# Designing a minibinder against a Methanobrevibacter phage-related protein

The target is a phage-related protein from Methanobrevibacter, or possibly one domain of it.

Target sequence: MSNNYLPKKLEIKYSHQIDGTKSIKLLNGTLLVNNPNPELIDINQIDEEKWIEFWDAVEKIGLWDLEEVYESCTLDGGFTWKIEIEYGNREINSYGANMEPKIIMGDKVYSVLEELYKSIEELISLD

Starting binder, 72 residues: QRARRRWGADSPERRAAFLQEIRRLLEGGDLSSLEEALELAREAKAIFRDDDEIDELLVEVYQAVLEARRRQ

The two are predicted to dock like this:
């Protein structure tokens, strides 16, 4: 109740056949981060301001509006991803294989996954 | 220990041995046992990268270590 900026669920995974897997998963108040080495971060070590900046970024990239499934028939050299988040009244459960969601902001096209991982790196950067 | 290396790095028997030993150390409860459990859990995570049971146990041990260190 007192920390309404904290998620109830957070799991983001990206797996590439050649480049390997990176992920962040919230387990019982601890973030288990693989990028590529495992790190453990107590959710409360991350400042409220960083959480708010993260949720603002999530809103701006249109994460809450993703389709449930993104799939392509291309199987060679492929990748998969999964996003499962529950934050306040927002919920997303989205998955893909060999197809990534894109969003248009102004005259530029952005990869939702790339922007999400940039935001994660800023979130977990404990300086 | 060497005999188990002949069966592969990620065999079911090796996984079970990691889980059993980590849980035994976790039950010990003292800081020395808990820190050893954490070291083994990190090693198991490096071998069994996408394993929910190992992920959960790693976090449990990590939290136990933090609590035990806080009491020091």
């Amino acid at each position: 109740m007192s920390n309404n900026y904290l998620p109830k669920k957070l799991e983001i995974k990206y797996s590439h056949q050649i480049d390997g897997t990176k992920s962040i998963k919230l387990l019982n108040g601890t973030l288990l981060v693989n990028n590529p080495n495992p790190e453990l971060i107590d959710i409360n070590q991350i400042d409220e301001e960083k959480w708010i900046e993260f949720w603002d970024a999530v809103e701006k990239i249109g994460l809450w509006d993703l389709e449930e499934v993104y799939e392509s028939c291309t199987l060679d050299g492929g990748f998969t991803w999964k996003i499962e988040i529950e934050y306040g009244n927002r919920e997303i459960n989205s998955y893909g294989a060999n197809m990534e969601p894109k969003i248009i902001m102004g005259d530029k096209v952005y990869s939702v996954l790339e922007e999400l991982y940039k935001s994660i790196e800023e979130l977990i950067s404990l300086d | 220990q060497r005999a188990r290396r002949r069966w592969g790095a990620d065999s079911p028997e090796r996984r079970a041995a990691f889980l059993q030993e980590i849980r035994r150390l976790l039950e010990g409860g003292d800081l020395s046992s808990l820190e050893e459990a954490l070291e083994l859990a990190r090693e198991a995570k490096a071998i069994f990268r996408d394993d929910d049971e190992i992920d959960e146990l790693l976090v449990e041990v990590y939290q136990a270590v933090l609590e035990a260190r806080r009491r020091q």

The site lies mostly on the target's strands, where nonpolar Leu27, Leu32, Pro38 and Leu40 are accompanied by charged Glu11, Lys13 and Lys25 and several polar residues. The binder meets it with helices 2 and 3 and the loop between them.

All binding effects described here are estimated from computed structures, without experimental testing. Each variant is made from and compared with the template, the best design so far.

## Variant 1

Q: What does K45V+D50G do?

A: It is predicted to improve binding and becomes the template. Binder Val45 keeps the contact with target Pro38, plausibly suiting that nonpolar ring better than lysine. In the binder's loop, Gly50 trades a salt bridge to target Lys13 for a backbone hydrogen bond. Either change could be responsible.

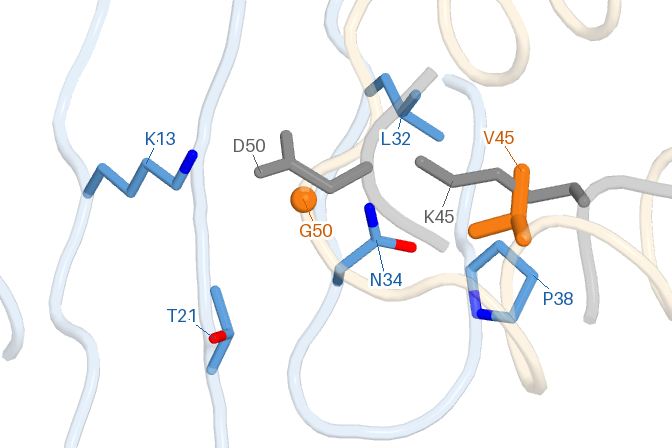
K45V+D50G near target Lys13 and Pro38, with old side chains gray, new ones orange and target residues blue. These views use one predicted model apiece and draw its polar contacts as dashes; a bond that most other predictions lack is treated as absent in the text.

## Variant 2

Q: How does E56I+Y62F, in helix 3, fare?

A: Affinity is expected to fall. Binder Ile56 only grazes target Leu27, which glutamate rests against in the template. Binder Phe62 retains tyrosine's contacts with target Thr30 and Leu40, making position 56 the likelier cause.

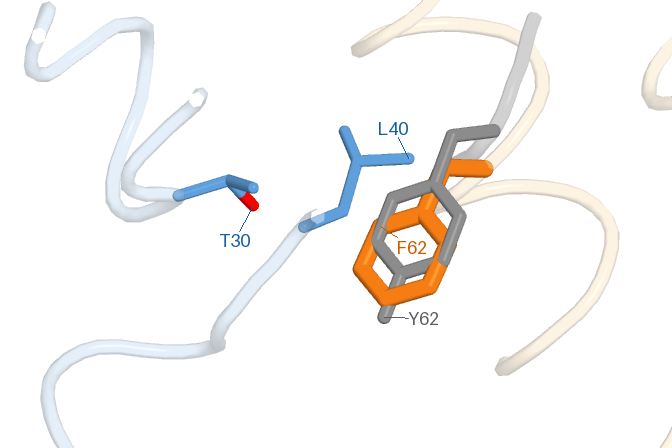
Y62F beside target Thr30 and Leu40.

## Variant 3

Q: What follows from D51P+D52E+D55N+L58F?

A: The set is predicted to impair binding. Binder Glu52 keeps a salt bridge to target Lys25, but neutral Asn55 loses one. The binder also shifts, perhaps to fit the bulkier Phe58, and its Gln63 loses a hydrogen bond to target Asn28.

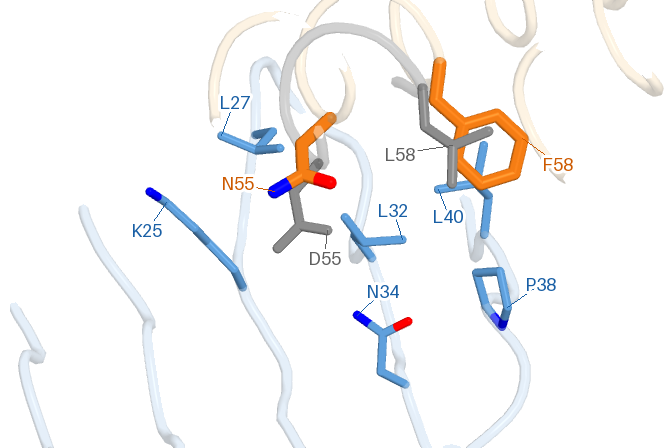
D55N+L58F among target Lys25, Leu32 and Leu40.

## Variant 4

Q: What about A17E+R49P?

A: This pair is expected to enhance affinity and is carried forward. Binder Pro49 settles against target Thr21, which arginine only brushes, and may also stiffen the loop. Position 17, in the binder's helix 1, has no lasting target contact either way.

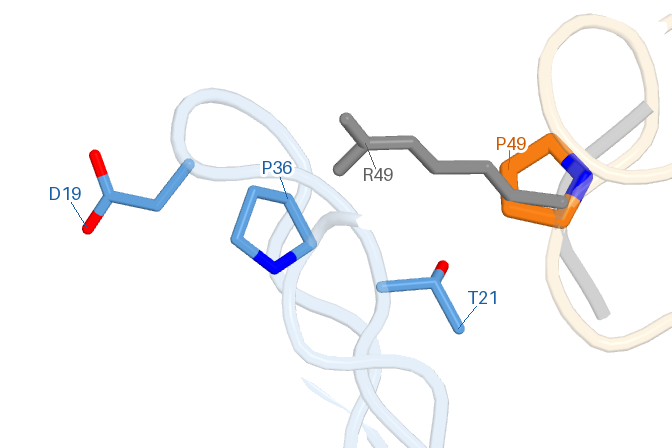
R49P near target Thr21 and Pro36.

## Variant 5

Q: How does D52R+V59Y affect binding?

A: It is predicted to impair binding severely, and the binder cannot be placed reliably. In the template, Asp52 pairs with target Lys25, while Val59 nestles among target Leu27, Thr30 and Leu32. Arginine may repel the lysine, and tyrosine may be too large for valine's space.

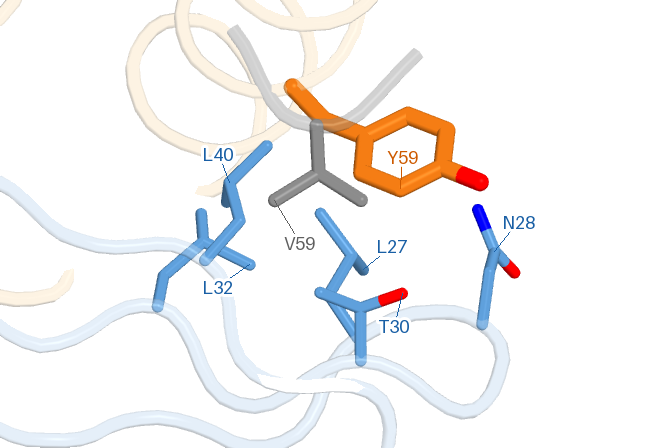
V59Y among target Leu27, Thr30 and Leu32.

## Variant 6

Q: What happens with R42K+P49Q+Y62F+Q63N?

A: These changes are expected to reduce affinity. Binder Gln63 hydrogen-bonds to target Asn28 and Thr30, and asparagine, one carbon shorter, apparently cannot reach. Binder Lys42 also lacks arginine's hydrogen bond to the target's Pro38 backbone. New bonds, including one from binder Gln49 to the target's Thr21 backbone, seem not to compensate.

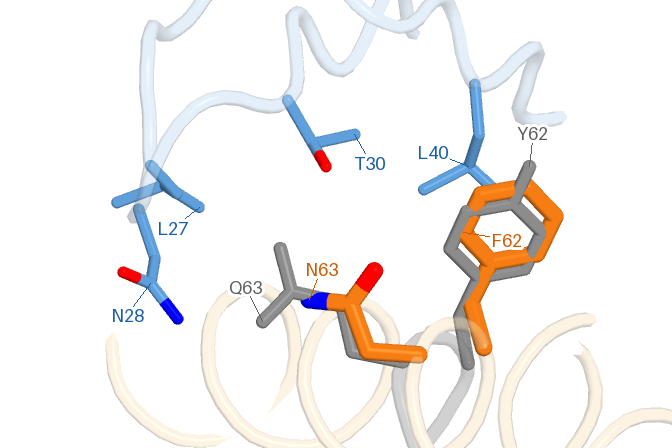
Y62F+Q63N near target Asn28, Thr30 and Leu40.

## Variant 7

Q: What does L38F+A46R do in helix 2?

A: Binding is predicted to improve, giving a new template. Two binder positions without regular target contact now reach across: Phe38 lies against target Leu40, and Arg46 skims target Pro36, Asn37 and Pro38. Covering more of the leucine with an aromatic ring is a plausible benefit.

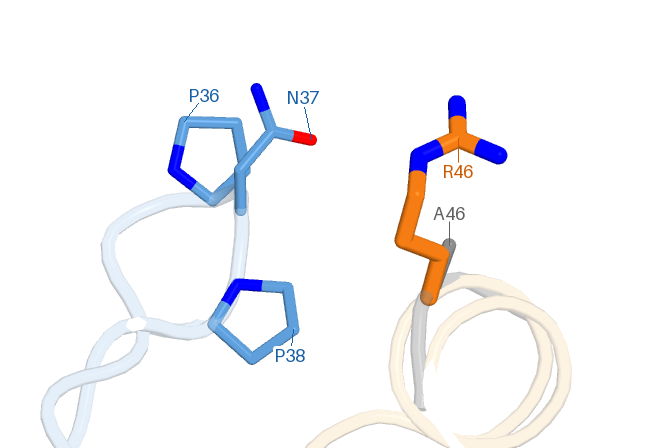
A46R beside target Pro36, Asn37 and Pro38.

## Variant 8

Q: How does R42M+D51G+D52L+Y62F compare?

A: It is expected to reduce affinity sharply. Binder Leu52 cannot form the salt bridge to target Lys25, and binder Met42 loses the hydrogen bond to the target's Pro38 backbone. Removing two aspartates near that lysine probably contributes.

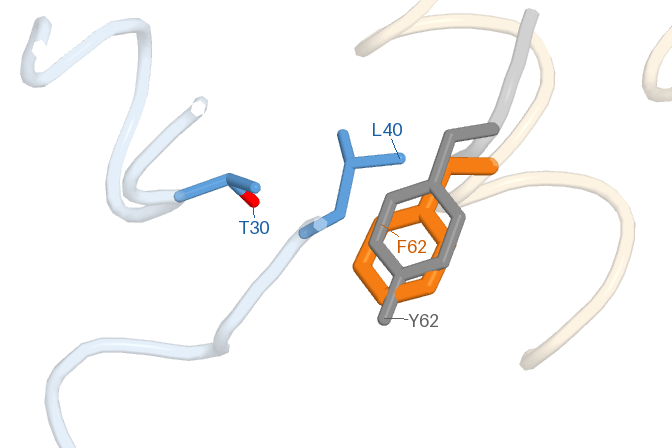
Y62F with target Thr30 and Leu40.

## Variant 9

Q: What comes of V45L+L58Q?

A: The pair is predicted to impair binding greatly. Binder Leu58 spans target Leu32, Pro38 and Leu40, whereas glutamine keeps only Leu40. A polar amide probably suits this hydrophobic patch poorly, even though binder Leu45 now reaches target Leu32.

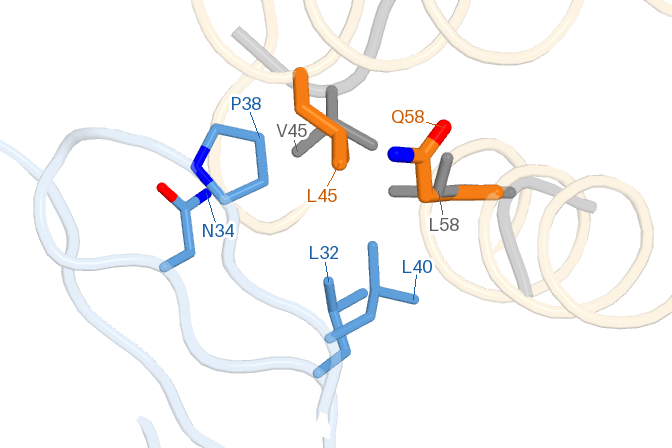
V45L+L58Q facing target Leu32, Pro38 and Leu40.

## Variant 10

Q: What is the effect of R42K+Y62F?

A: Predicted binding is about the same, so the template stays. Binder Phe62 still meets target Thr30 and Leu40, suggesting that tyrosine's hydroxyl is dispensable. Target Pro38 loses its hydrogen bond from binder Arg42 and its contact with binder Val45, at little apparent cost.

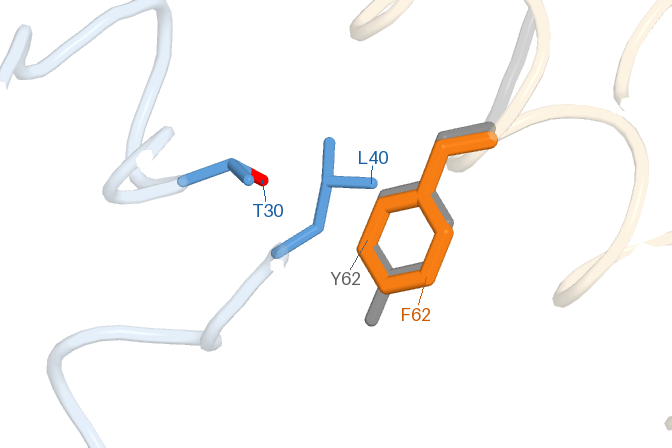
Y62F next to target Thr30 and Leu40.

## Variant 11

Q: And R42K+A68V?

A: Expected affinity hardly moves, and the pair is not kept. Binder Lys42 leans on target Pro38 without arginine's hydrogen bond, while binder position 68 stays outside the interface.

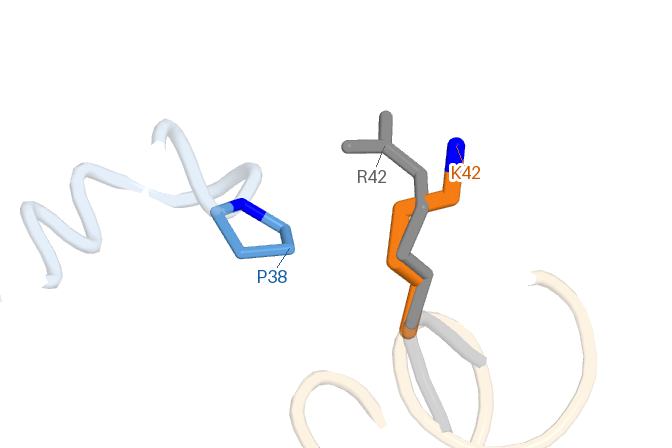
R42K beside target Pro38.

## Variant 12

Q: How does P49Q+D55W fare?

A: A large loss of affinity is expected, with no trustworthy placement of the binder. In the template, Asp55 forms a salt bridge with target Lys25 and touches target Leu32. Tryptophan removes the charge and may crowd this spot. Replacing binder Pro49, against target Thr21, could add to the cost.

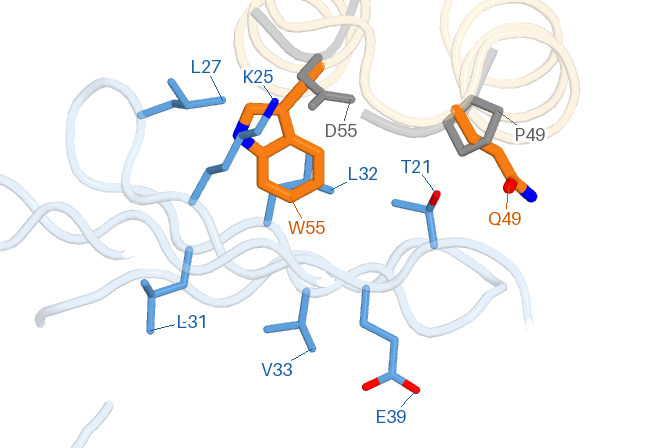
P49Q+D55W laid onto the template's pose, near target Thr21, Lys25 and Leu32.

## Variant 13

Q: What does G50N+Y62Q bring?

A: It is predicted to impair binding. Binder Asn50 contacts target Lys13, Thr21 and Ser23 but gives up glycine's backbone hydrogen bond, made in this template to target Lys25. Binder Gln62 loses contact with target Thr30, so the missing aromatic ring may matter too.

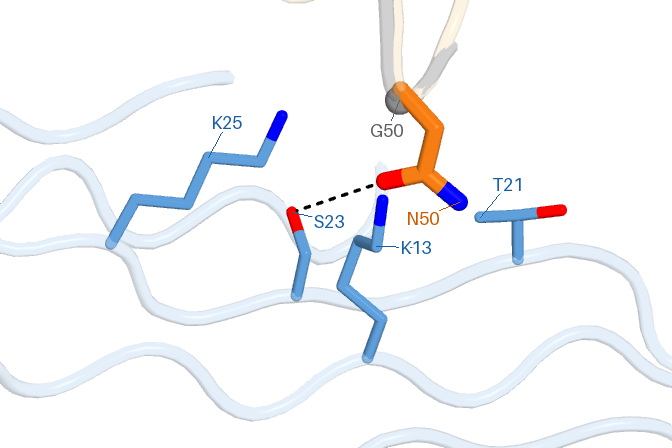
G50N among target Lys13, Thr21, Ser23 and Lys25.

## Variant 14

Q: What happens with E56L+V59T?

A: The changes are expected to reduce affinity markedly. Binder Leu56 preserves the contact with target Leu27. Binder Thr59, valine-sized but polar, leaves target Thr30 and Leu32 and hydrogen-bonds to target Asn28, while binder Gln63 loses its bonds to that residue. The new hydroxyl may compete with the glutamine.

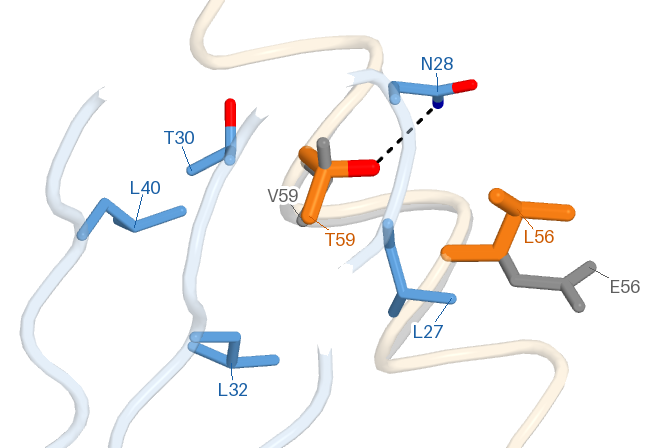
E56L+V59T near target Leu27, Asn28, Thr30 and Leu32.

## Variant 15

Q: What results from R42K+L58K?

A: Binding is predicted to be severely impaired, and the binder's position becomes uncertain. Since R42K appears tolerated in variants 10 and 11, the likely cause is binder Lys58, which would bury a charge among target Leu32, Pro38 and Leu40.

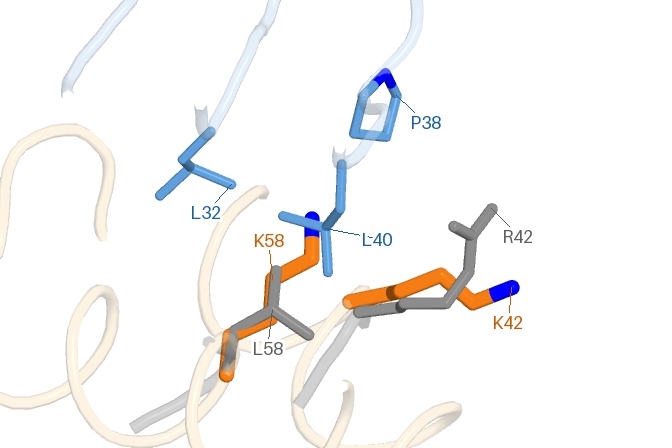
R42K+L58K with target Leu32, Pro38 and Leu40.

## Variant 16

Q: How does R14T+R42K+R46I+F48Y compare?

A: It is expected to enhance affinity, and all four changes enter the template. Binder Ile46 sits against target Asn37 and Pro38, where arginine makes only glancing contact, and binder Lys42 stays against the same proline. Closer packing may explain the gain, although binder Thr14 and Tyr48, both outside the interface, could act indirectly.

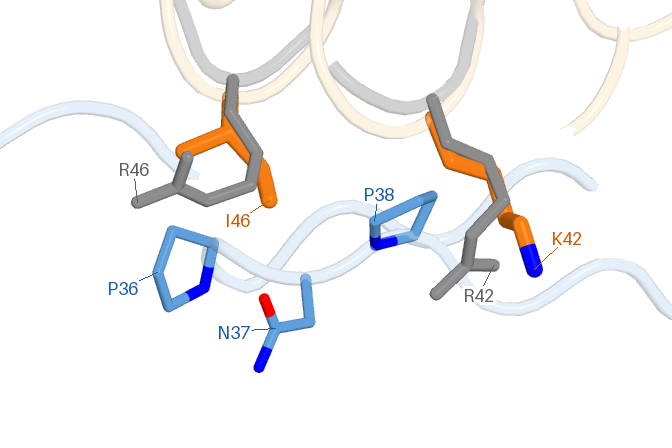
R42K+R46I beside target Pro36, Asn37 and Pro38.

## Variant 17

Q: What does R6G+L25F do?

A: It leaves predicted binding essentially unchanged and is not adopted. Neither binder position, 6 in a loop or 25 in helix 1, engages the target consistently before or after.

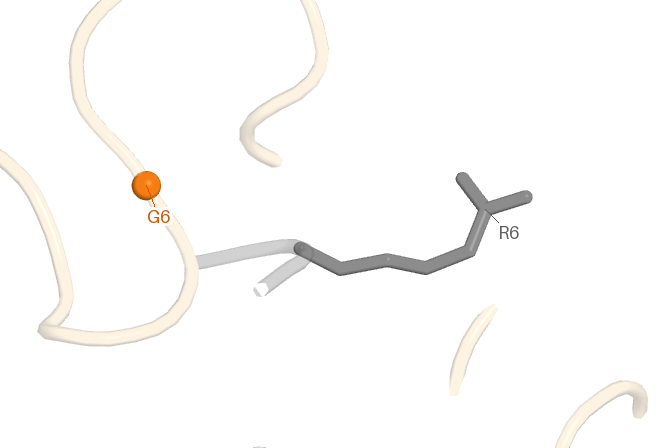
R6G with the template laid onto the new pose and no target residue close enough to draw.

## The final design

The best design is variant 16, which carries R14T+A17E+L38F+R42K+K45V+A46I+F48Y+R49P+D50G relative to the start. It is predicted to bind far better than the starting binder, and its interface is modeled with confidence.

Final sequence: QRARRRWGADSPETRAEFLQEIRRLLEGGDLSSLEEAFELAKEAVIIYPGDDEIDELLVEVYQAVLEARRRQ

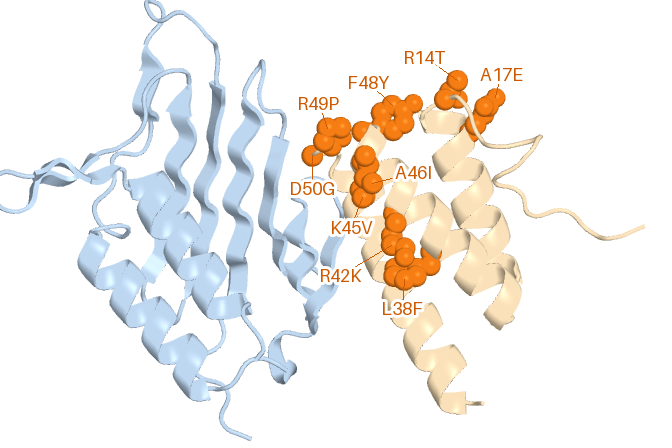
The final complex, with the target pale blue, the binder pale orange and side chains that differ from the start as orange spheres.

## What this target wants

The predictions favor a nonpolar center on the binder's helix 3: Leu58 against target Leu32, Pro38 and Leu40, compact Val59 against target Leu27, Thr30 and Leu32, and tyrosine or phenylalanine at 62. On the binder's helix 2, Phe38, Val45 and Ile46 extend this cover over target Pro38 and Leu40.

Around that center, they favor binder Asp52 and Asp55 paired with target Lys25, and binder Gln63 reaching target Asn28 and Thr30. In the binder's loop, Pro49 and Gly50 are favored beside target Thr21 and Lys13.

They disfavor polar or charged residues at binder position 58, bulk or polarity at 59, a shorter side chain at 63, and loss of negative charge at 52 or 55. Because every variant combines changes, these preferences for single positions remain inferences.